A nanobody against the 3' DNA-binding domain of a Rhizobiaceae primosomal protein N'

The site on this target, a Rhizobiaceae protein containing the 3' DNA-binding domain of primosomal protein N', posed a problem of mixed chemistry. Aromatic rings lay beside strand backbone and loops bearing both positive and negative charges. A binder had to cover the greasy parts while finding partners for the polar groups it took away from water.

The target sequence was MTEATALLVAAVKFKWQKDDKTYDYFIPNGLAPLVEVGRKVVVETARGETTVEVVSIKSESEKAQKTILRIVEPEVADEGEKA

The starting nanobody sequence was QVQLQESGGGLVQAGGSLRLSCAASGGISKYNYMAWFRQAPGKAREFAAGINWSGGSTDYEDSVKGRFTISRDNAKNTMYLQMNSLKPEDTAVYYCAAMFVPYDDYPIRPEDVDYWGKGTQVTVSS

Predicted starting complex, target first:
């Protein structure tokens, strides 16, 4: 039996959120290797493009409708934190 | 801590009107969406109407479109629901809700609400 999985989903938090309230965004396949818990990513919001932090990654979501736009610059330029 | 206080509920005959108010206090500016949910006896609490606090855009459940109008007064941090042409099916406890909605089509469900009011009863008699 083969599991068919759509795009992975990131649960992200905005820095102004109280508690651990999170919001779901799809992870584009091209970004999936770069997205991990703690990663900063850019998403579209009512306030425009906003940097948020990935709190968890899920295989499905009833809420996600938009996708992560891109990884915050340092992840692209930093091939592993050299440390 | 955000606190929400509803008022304006009551008994009304079918075809009548009521206006609900929800006064918000305590840091409401970091939440961008307020809504009215309603819960009829024996049913789940469901979305009725909502308003984006920044742009003023509004959303309505299909069964209330054209009859209910949501509005707000940002200076008073107060949301209103004008309910016209009321039907017995509108009988419910109406709850004020505040939440952050990241984009316009994000689903608005009870579990996504950050703060609830205590609720106000609306009863529409036939």
């Amino acid at each position: 039996m083969t599991e068919a999985t759509a795009l992975l989903v990131a649960a992200v938090k905005f820095k102004w959120q109280k508690d651990d309230k999170t919001y779901d965004y799809f992870i584009p396949n091209g970004l999936a290797p770069l997205v991990e818990v703690g990663r900063k990513v850019v998403v579209e919001t009512a306030r425009g493009e906003t940097t948020v932090e990935v709190v968890s990654i899920k295989s499905e979501s009833e809420k996600a409708q938009k996708t992560i736009l891109r990884i915050v610059e340092p992840e692209v330029a930093d091939e592993g934190e050299k440390a | 801590q955000v606190q929400l206080q509803e008022s304006g509920g009551g008994l009304v005959q079918a075809g009548g009107s009521l206006r609900l108010s929800c006064a918000a206090s305590g840091g409401i500016s970091k939440y961008n969406y307020m809504a009215w949910f309603r819960q009829a006896p024996g049913k789940a609490r469901e979305f009725a109407a909502g308003i984006n606090w920044s742009g003023g855009s509004t959303d309505y459940e299909d069964s209330v479109k054209g009859r209910f109008t949501i509005s707000r007064d940002n200076a008073k941090n107060t949301m209103y629901l004008q309910m016209n042409s009321l039907k017995p099916e509108d009988t419910a406890v109406y709850y004020c809700a505040a939440m952050f909605v990241p984009y316009d089509d994000y689903p608005i469900r009870p579990e996504d609400v950050d703060y609830w009011g205590k609720g106000t009863q609306v009863t529409v008699s036939s």

Residues were numbered sequentially along each chain, not by an antibody scheme. All structures and outcomes came from computation, and none was measured in an experiment. Each mutant was built on and compared with the best design so far, called the reference. Mutations always refer to the nanobody, whose binding loops are CDR1, CDR2 and CDR3.

The first mutant was Y31H+P110E+D114S. Y31 in CDR1 and P110 in CDR3 had no lasting target contact, while D114 in CDR3 formed a salt bridge with target K21. The mutations were predicted to leave the nanobody better able to bind, and it became the reference. H31 and E110 made no steady contact, and S114 only grazed target D19 and K21. Binder V113 gained a backbone hydrogen bond to K21, while D112 lost one to K21 and F100 lost one to target Y23. The salt bridge appeared dispensable, though no single mutation could take the credit.

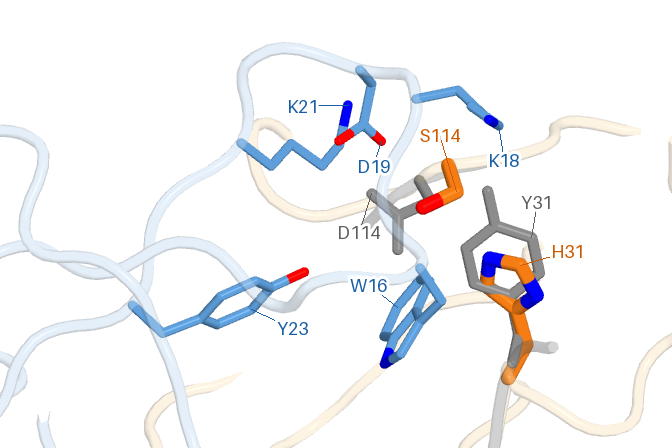
D114S and Y31H near target W16, K18, D19, K21 and Y23, with old side chains gray, new ones orange and target residues blue. Dashes in these pictures mark polar contacts in a single prediction; a bond that most other predictions lack is treated as absent in the text.

N52R replaced a CDR2 asparagine that had no steady hold on the target. Its computed effect on binding was favorable, and it was carried forward. The arginine made no steady contact either, so contacts did not explain the gain.

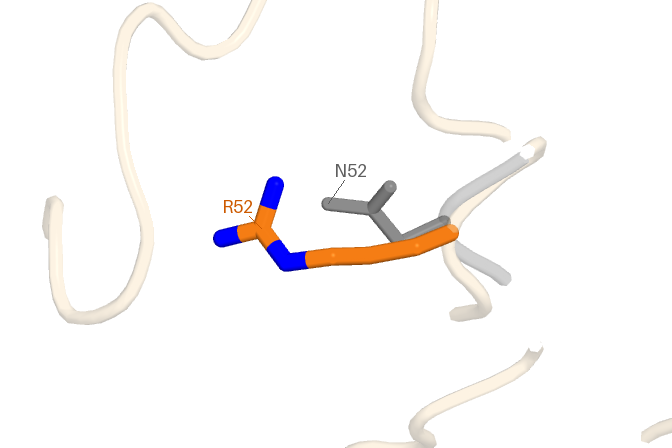
N52R, with no target residue close enough to draw.

Y33I+R109K changed a CDR1 tyrosine without stable contacts and a CDR3 arginine paired with target E62. This mutant was predicted to bind more tightly and became the reference. K109 kept the salt bridge and lay against target K63, binder P102 gained contact with target Y25, and I33 stayed out of the interface. Lysine preserved the positive charge and may have fitted more easily, but its effect was not separated from that of Y33I.

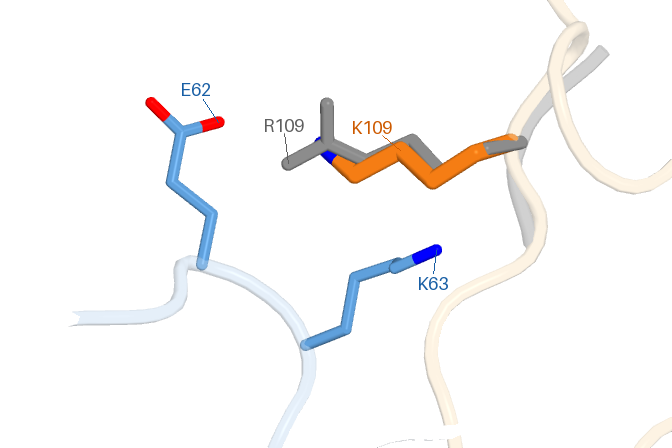
R109K with target E62 and K63.

H31Y+N32Y+S114D altered two CDR1 residues lacking steady contacts and the serine that brushed target D19 and K21. Predicted affinity turned out much lower. Y31 rested on target A46 and R47, Y32 found no partner, and D114 regained its salt bridge. Backbone hydrogen bonds to K21 shifted from binder E111 and V113 to D112, and binder K30 left target W16. The new contacts may not have repaid those losses.

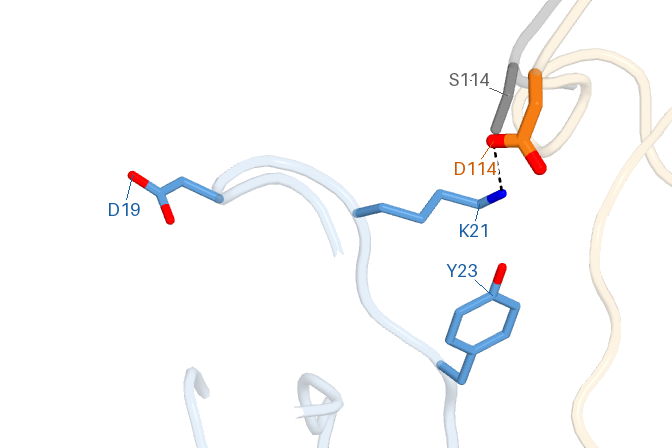
S114D with target D19, K21 and Y23.

Y103L+P107V+S114P lay wholly in CDR3. Y103 had pressed against target Y25, Q65 and K66, hydrogen bonding to the backbone of the latter two. P107 had leaned on target K63, and S114 had skimmed D19 and K21. The mutant was expected to be far less able to bind, and no reliable bound arrangement emerged. Leucine lacked tyrosine's ring and hydroxyl, and moving prolines could also have reshaped the loop.

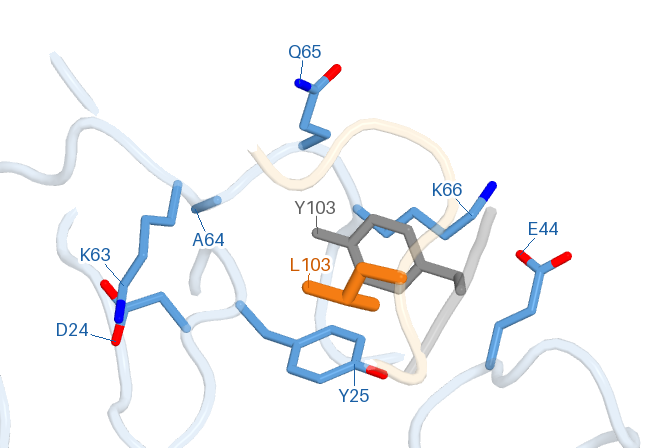
Y103L laid onto the earlier pose, with target D24, Y25, Q65 and K66.

In Y106F+D112L, the CDR3 tyrosine had sat against target Y23 and K63 and hydrogen bonded to the backbone of target D24, while D112 had paired with K63. The modelled effect was strongly unfavorable, with no dependable pose. Both mutations removed polar groups that had partners, and either loss might have been responsible.

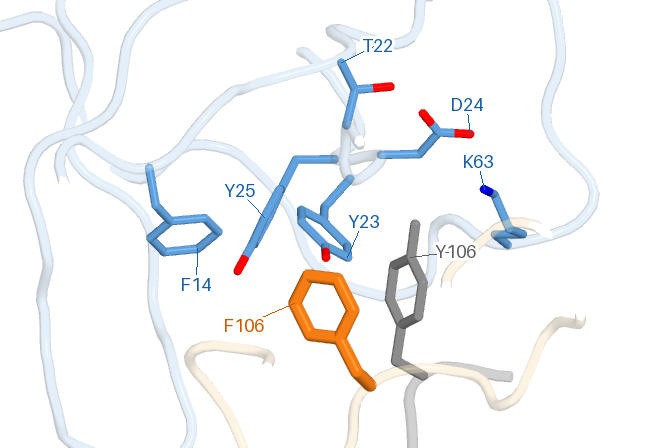
Y106F laid onto the earlier pose, with target Y23, D24 and K63.

N32Y+S54A changed residues in CDR1 and CDR2 that had no persistent contacts. Predicted binding was much looser than for the reference. Y32 just reached target W16 through D19, A54 made no steady contact, and binder H31 met target R47. Meanwhile the binder lost K30's contact with W16, P102's with Y25, and Y103's hydrogen bond to Q65. A bulky ring at 32, present in two poor mutants, may have disturbed the fit.

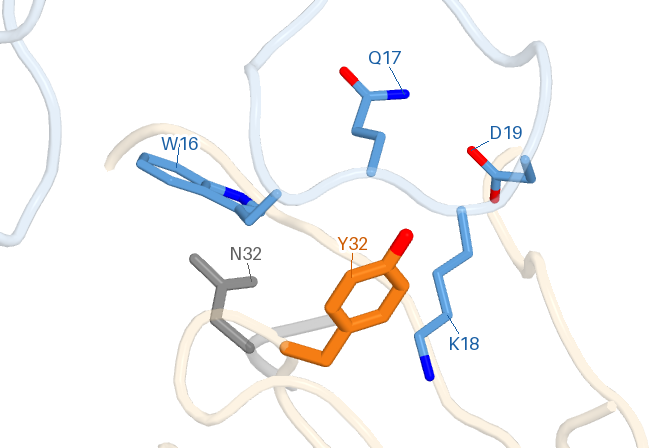
N32Y with target W16, Q17, K18 and D19, the old binder laid onto the new pose.

Next came K30Q+F100V+E111Q. K30 in CDR1 had rested on target W16. In CDR3, F100 had nestled among target F14, W16 and Y23, with a backbone hydrogen bond to Y23, and E111 had a salt bridge to target K63 and a backbone hydrogen bond to K21. Computed affinity fell sharply, and the binder could not be placed with confidence. Valine was probably too small to cover the aromatic cluster, though the lost charges might also have mattered.

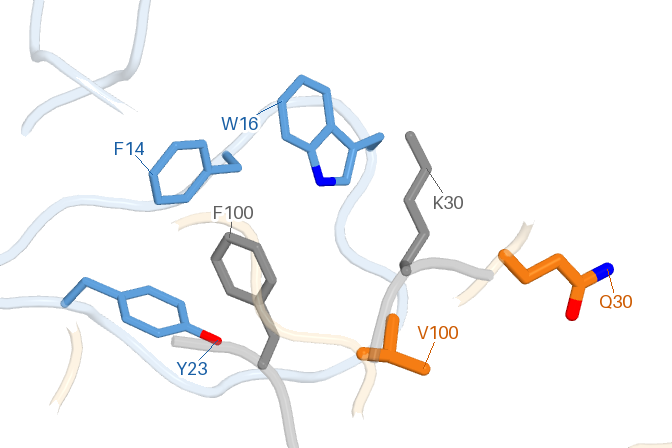
F100V and K30Q with target F14, W16 and Y23.

S114D alone replaced the serine lightly touching target D19 and K21. It was predicted to leave the nanobody much less able to bind. D114 lay against K21 and formed the salt bridge, but also sat near the like charge of D19. Backbone hydrogen bonds to K21 passed from binder E111 and V113 to F100 and D112. Repulsion and this rearrangement plausibly outweighed the ion pair, which suggested that D114S had contributed to the first mutant's gain.

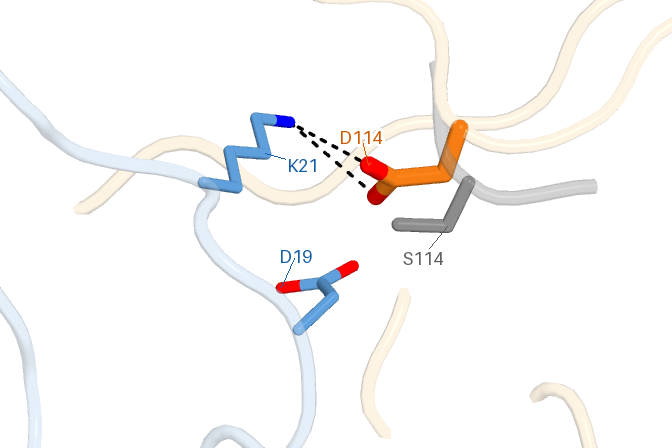
S114D with target D19 and K21.

Y103H+D105Y changed the tyrosine that engaged target Y25, Q65 and K66, and a CDR3 aspartate lying against Q65. The predicted effect was heavily unfavorable, and no convincing complex formed. Histidine may have been too short to reach the target backbone, or the new tyrosine may have crowded the loop.

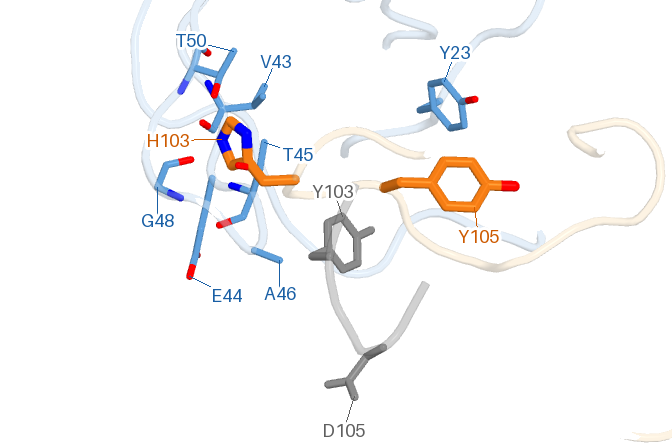
Y103H and D105Y laid onto the earlier pose, with target Y23, E44, T45 and A46.

K30E+D105N+Y106F affected the binder's contacts with target W16, with Q65, and with Y23, D24 and K63, respectively. The mutant was expected to bind far more loosely, and its position was uncertain. The hydroxyl at 106 was missing again, but the charge changes at 30 and 105 clouded the interpretation.

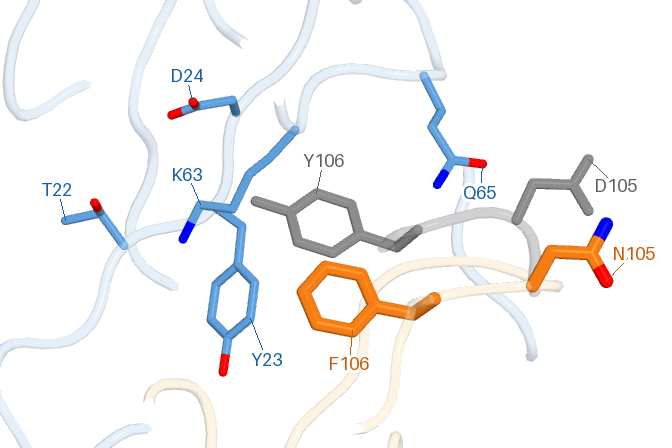
Y106F and D105N with target Y23, D24, K63 and Q65.

Y106F+E111N changed the tyrosine bonded to target D24 and the glutamate that held target K21 and K63. Modelled affinity came out far lower, without a trustworthy pose. The recurrence of Y106F in poor mutants pointed to the hydroxyl, although asparagine also gave up a charge that had complemented K63.

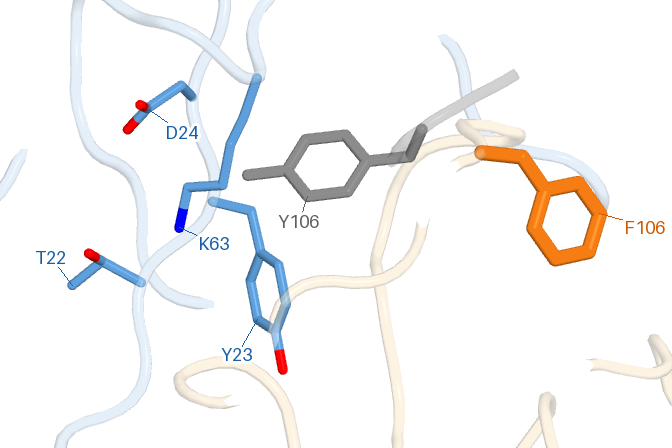
Y106F laid onto the earlier pose, with target T22, Y23, D24 and K63.

F100W+Y106W+P107N replaced the phenylalanine on target F14, W16 and Y23, the tyrosine on Y23, D24 and K63, and the proline on K63. The nanobody was expected to be much less able to bind, and no pose was reliable. The larger rings may not have fitted, and losing proline may have slackened CDR3.

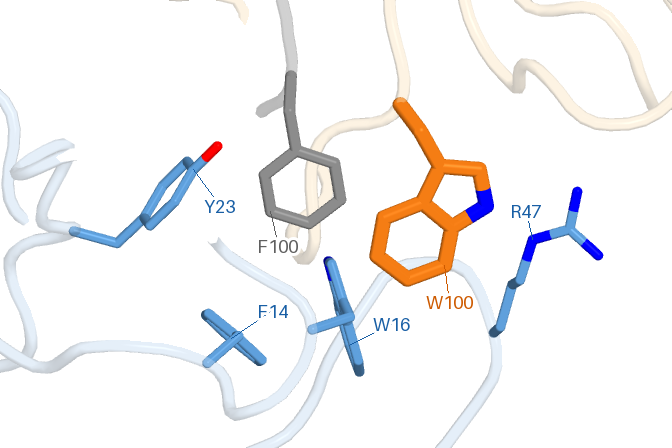
F100W with target F14, W16, Y23 and R47.

In D104E+Y106D+V113I, all within CDR3, D104 had grazed target A46, Y106 had engaged Y23, D24 and K63, and V113 had a backbone hydrogen bond to K21. The computed effect was very unfavorable, leaving the bound geometry unresolved. Aspartate at 106 offered no ring and would have brought negative charge near target D24, a plausible but unisolated cause.

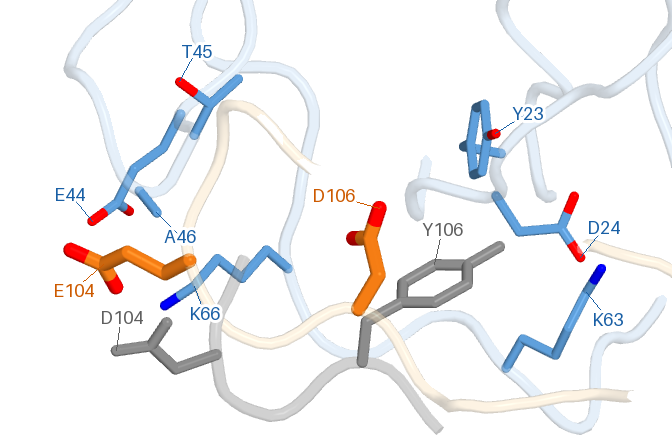
Y106D and D104E laid onto the earlier pose, with target Y23, D24, A46 and K63.

N32Q+I108F changed a CDR1 and a CDR3 residue, neither in steady contact with the target. This mutant was predicted to bind more tightly and became the reference. The new side chains also made no steady contact. However, binder H31 took over from K30 on target W16, K30 gained a backbone hydrogen bond to target R47, and binder W53 settled on target A46. One or both mutations may have helped indirectly by repositioning the loops.

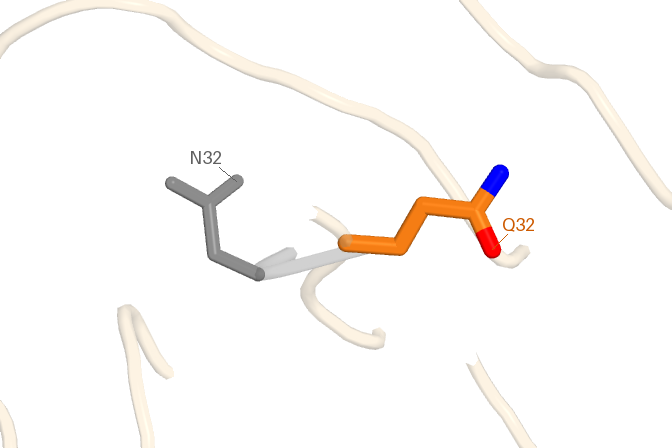
N32Q, with no target residue near enough to draw.

D104K+P107F replaced the aspartate that brushed target A46 and the proline against target K63. Predicted affinity dropped steeply, with no credible pose. Lysine could have been repelled by the target's nearby basic residues, and phenylalanine lacked proline's compact, constrained shape.

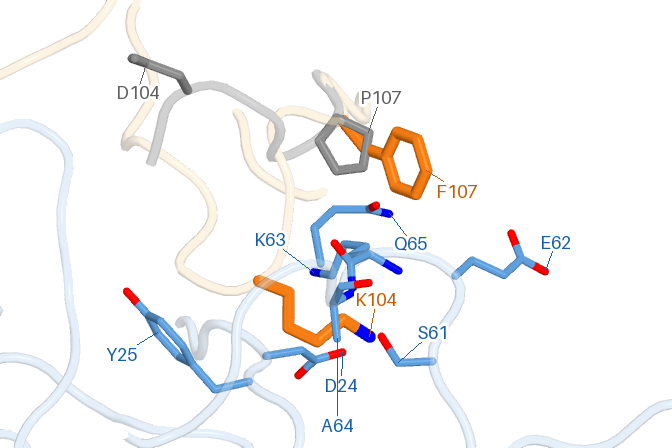
P107F and D104K laid onto the earlier pose, with target E62, K63, A64 and Q65.

D104T+Y106W changed the same aspartate and the tyrosine lying against target Y23, D24 and K63. The mutant was predicted to be far less able to bind and could not be positioned reliably. Tryptophan stayed aromatic but probably could not reproduce tyrosine's hydrogen bond to the D24 backbone, and D104T may have added to the cost.

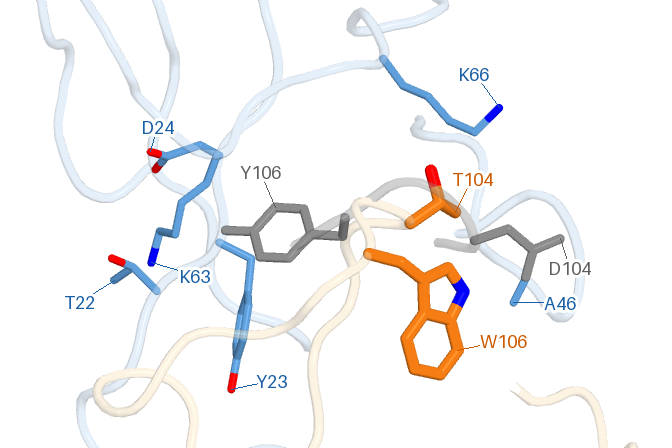
Y106W and D104T laid onto the earlier pose, with target Y23, D24, A46 and K63.

The best design overall was the N32Q+I108F mutant, which carried Y31H+N32Q+Y33I+N52R+I108F+R109K+P110E+D114S relative to the start. It was predicted to bind far better than the starting nanobody, through a confidently modelled interface.

Its sequence was QVQLQESGGGLVQAGGSLRLSCAASGGISKHQIMAWFRQAPGKAREFAAGIRWSGGSTDYEDSVKGRFTISRDNAKNTMYLQMNSLKPEDTAVYYCAAMFVPYDDYPFKEEDVSYWGKGTQVTVSS

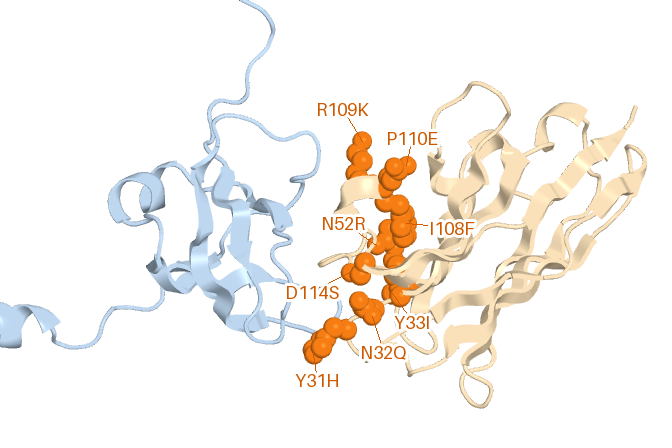
The whole final complex, with the target pale blue, the binder pale orange and side chains that differ from the start as orange spheres.

The predictions favored keeping the CDR3 core. Binder F100 and P102 supplied nonpolar rings for the target's aromatic patch around F14 and Y23. Y103 and Y106 combined ring packing with hydrogen bonds to the target backbone at D24, Q65 and K66, with D105 against Q65 and P107 against K63. Charges were best matched locally, with a positive residue at 109 for target E62 and acids at 111 and 112 for target K63. The backbone of E111 and V113 held target K21, while K30, H31 and W53 added contacts at target W16, A46 and R47.

The gains came with changes around that core, including a small, neutral serine at 114. The predictions argued most directly against aspartate there, beside target D19, despite its salt bridge. They also disfavored tyrosine at 32 and replacements of F100, Y103, Y106, P107 or the acids facing K63, although each of those was tested only alongside other mutations.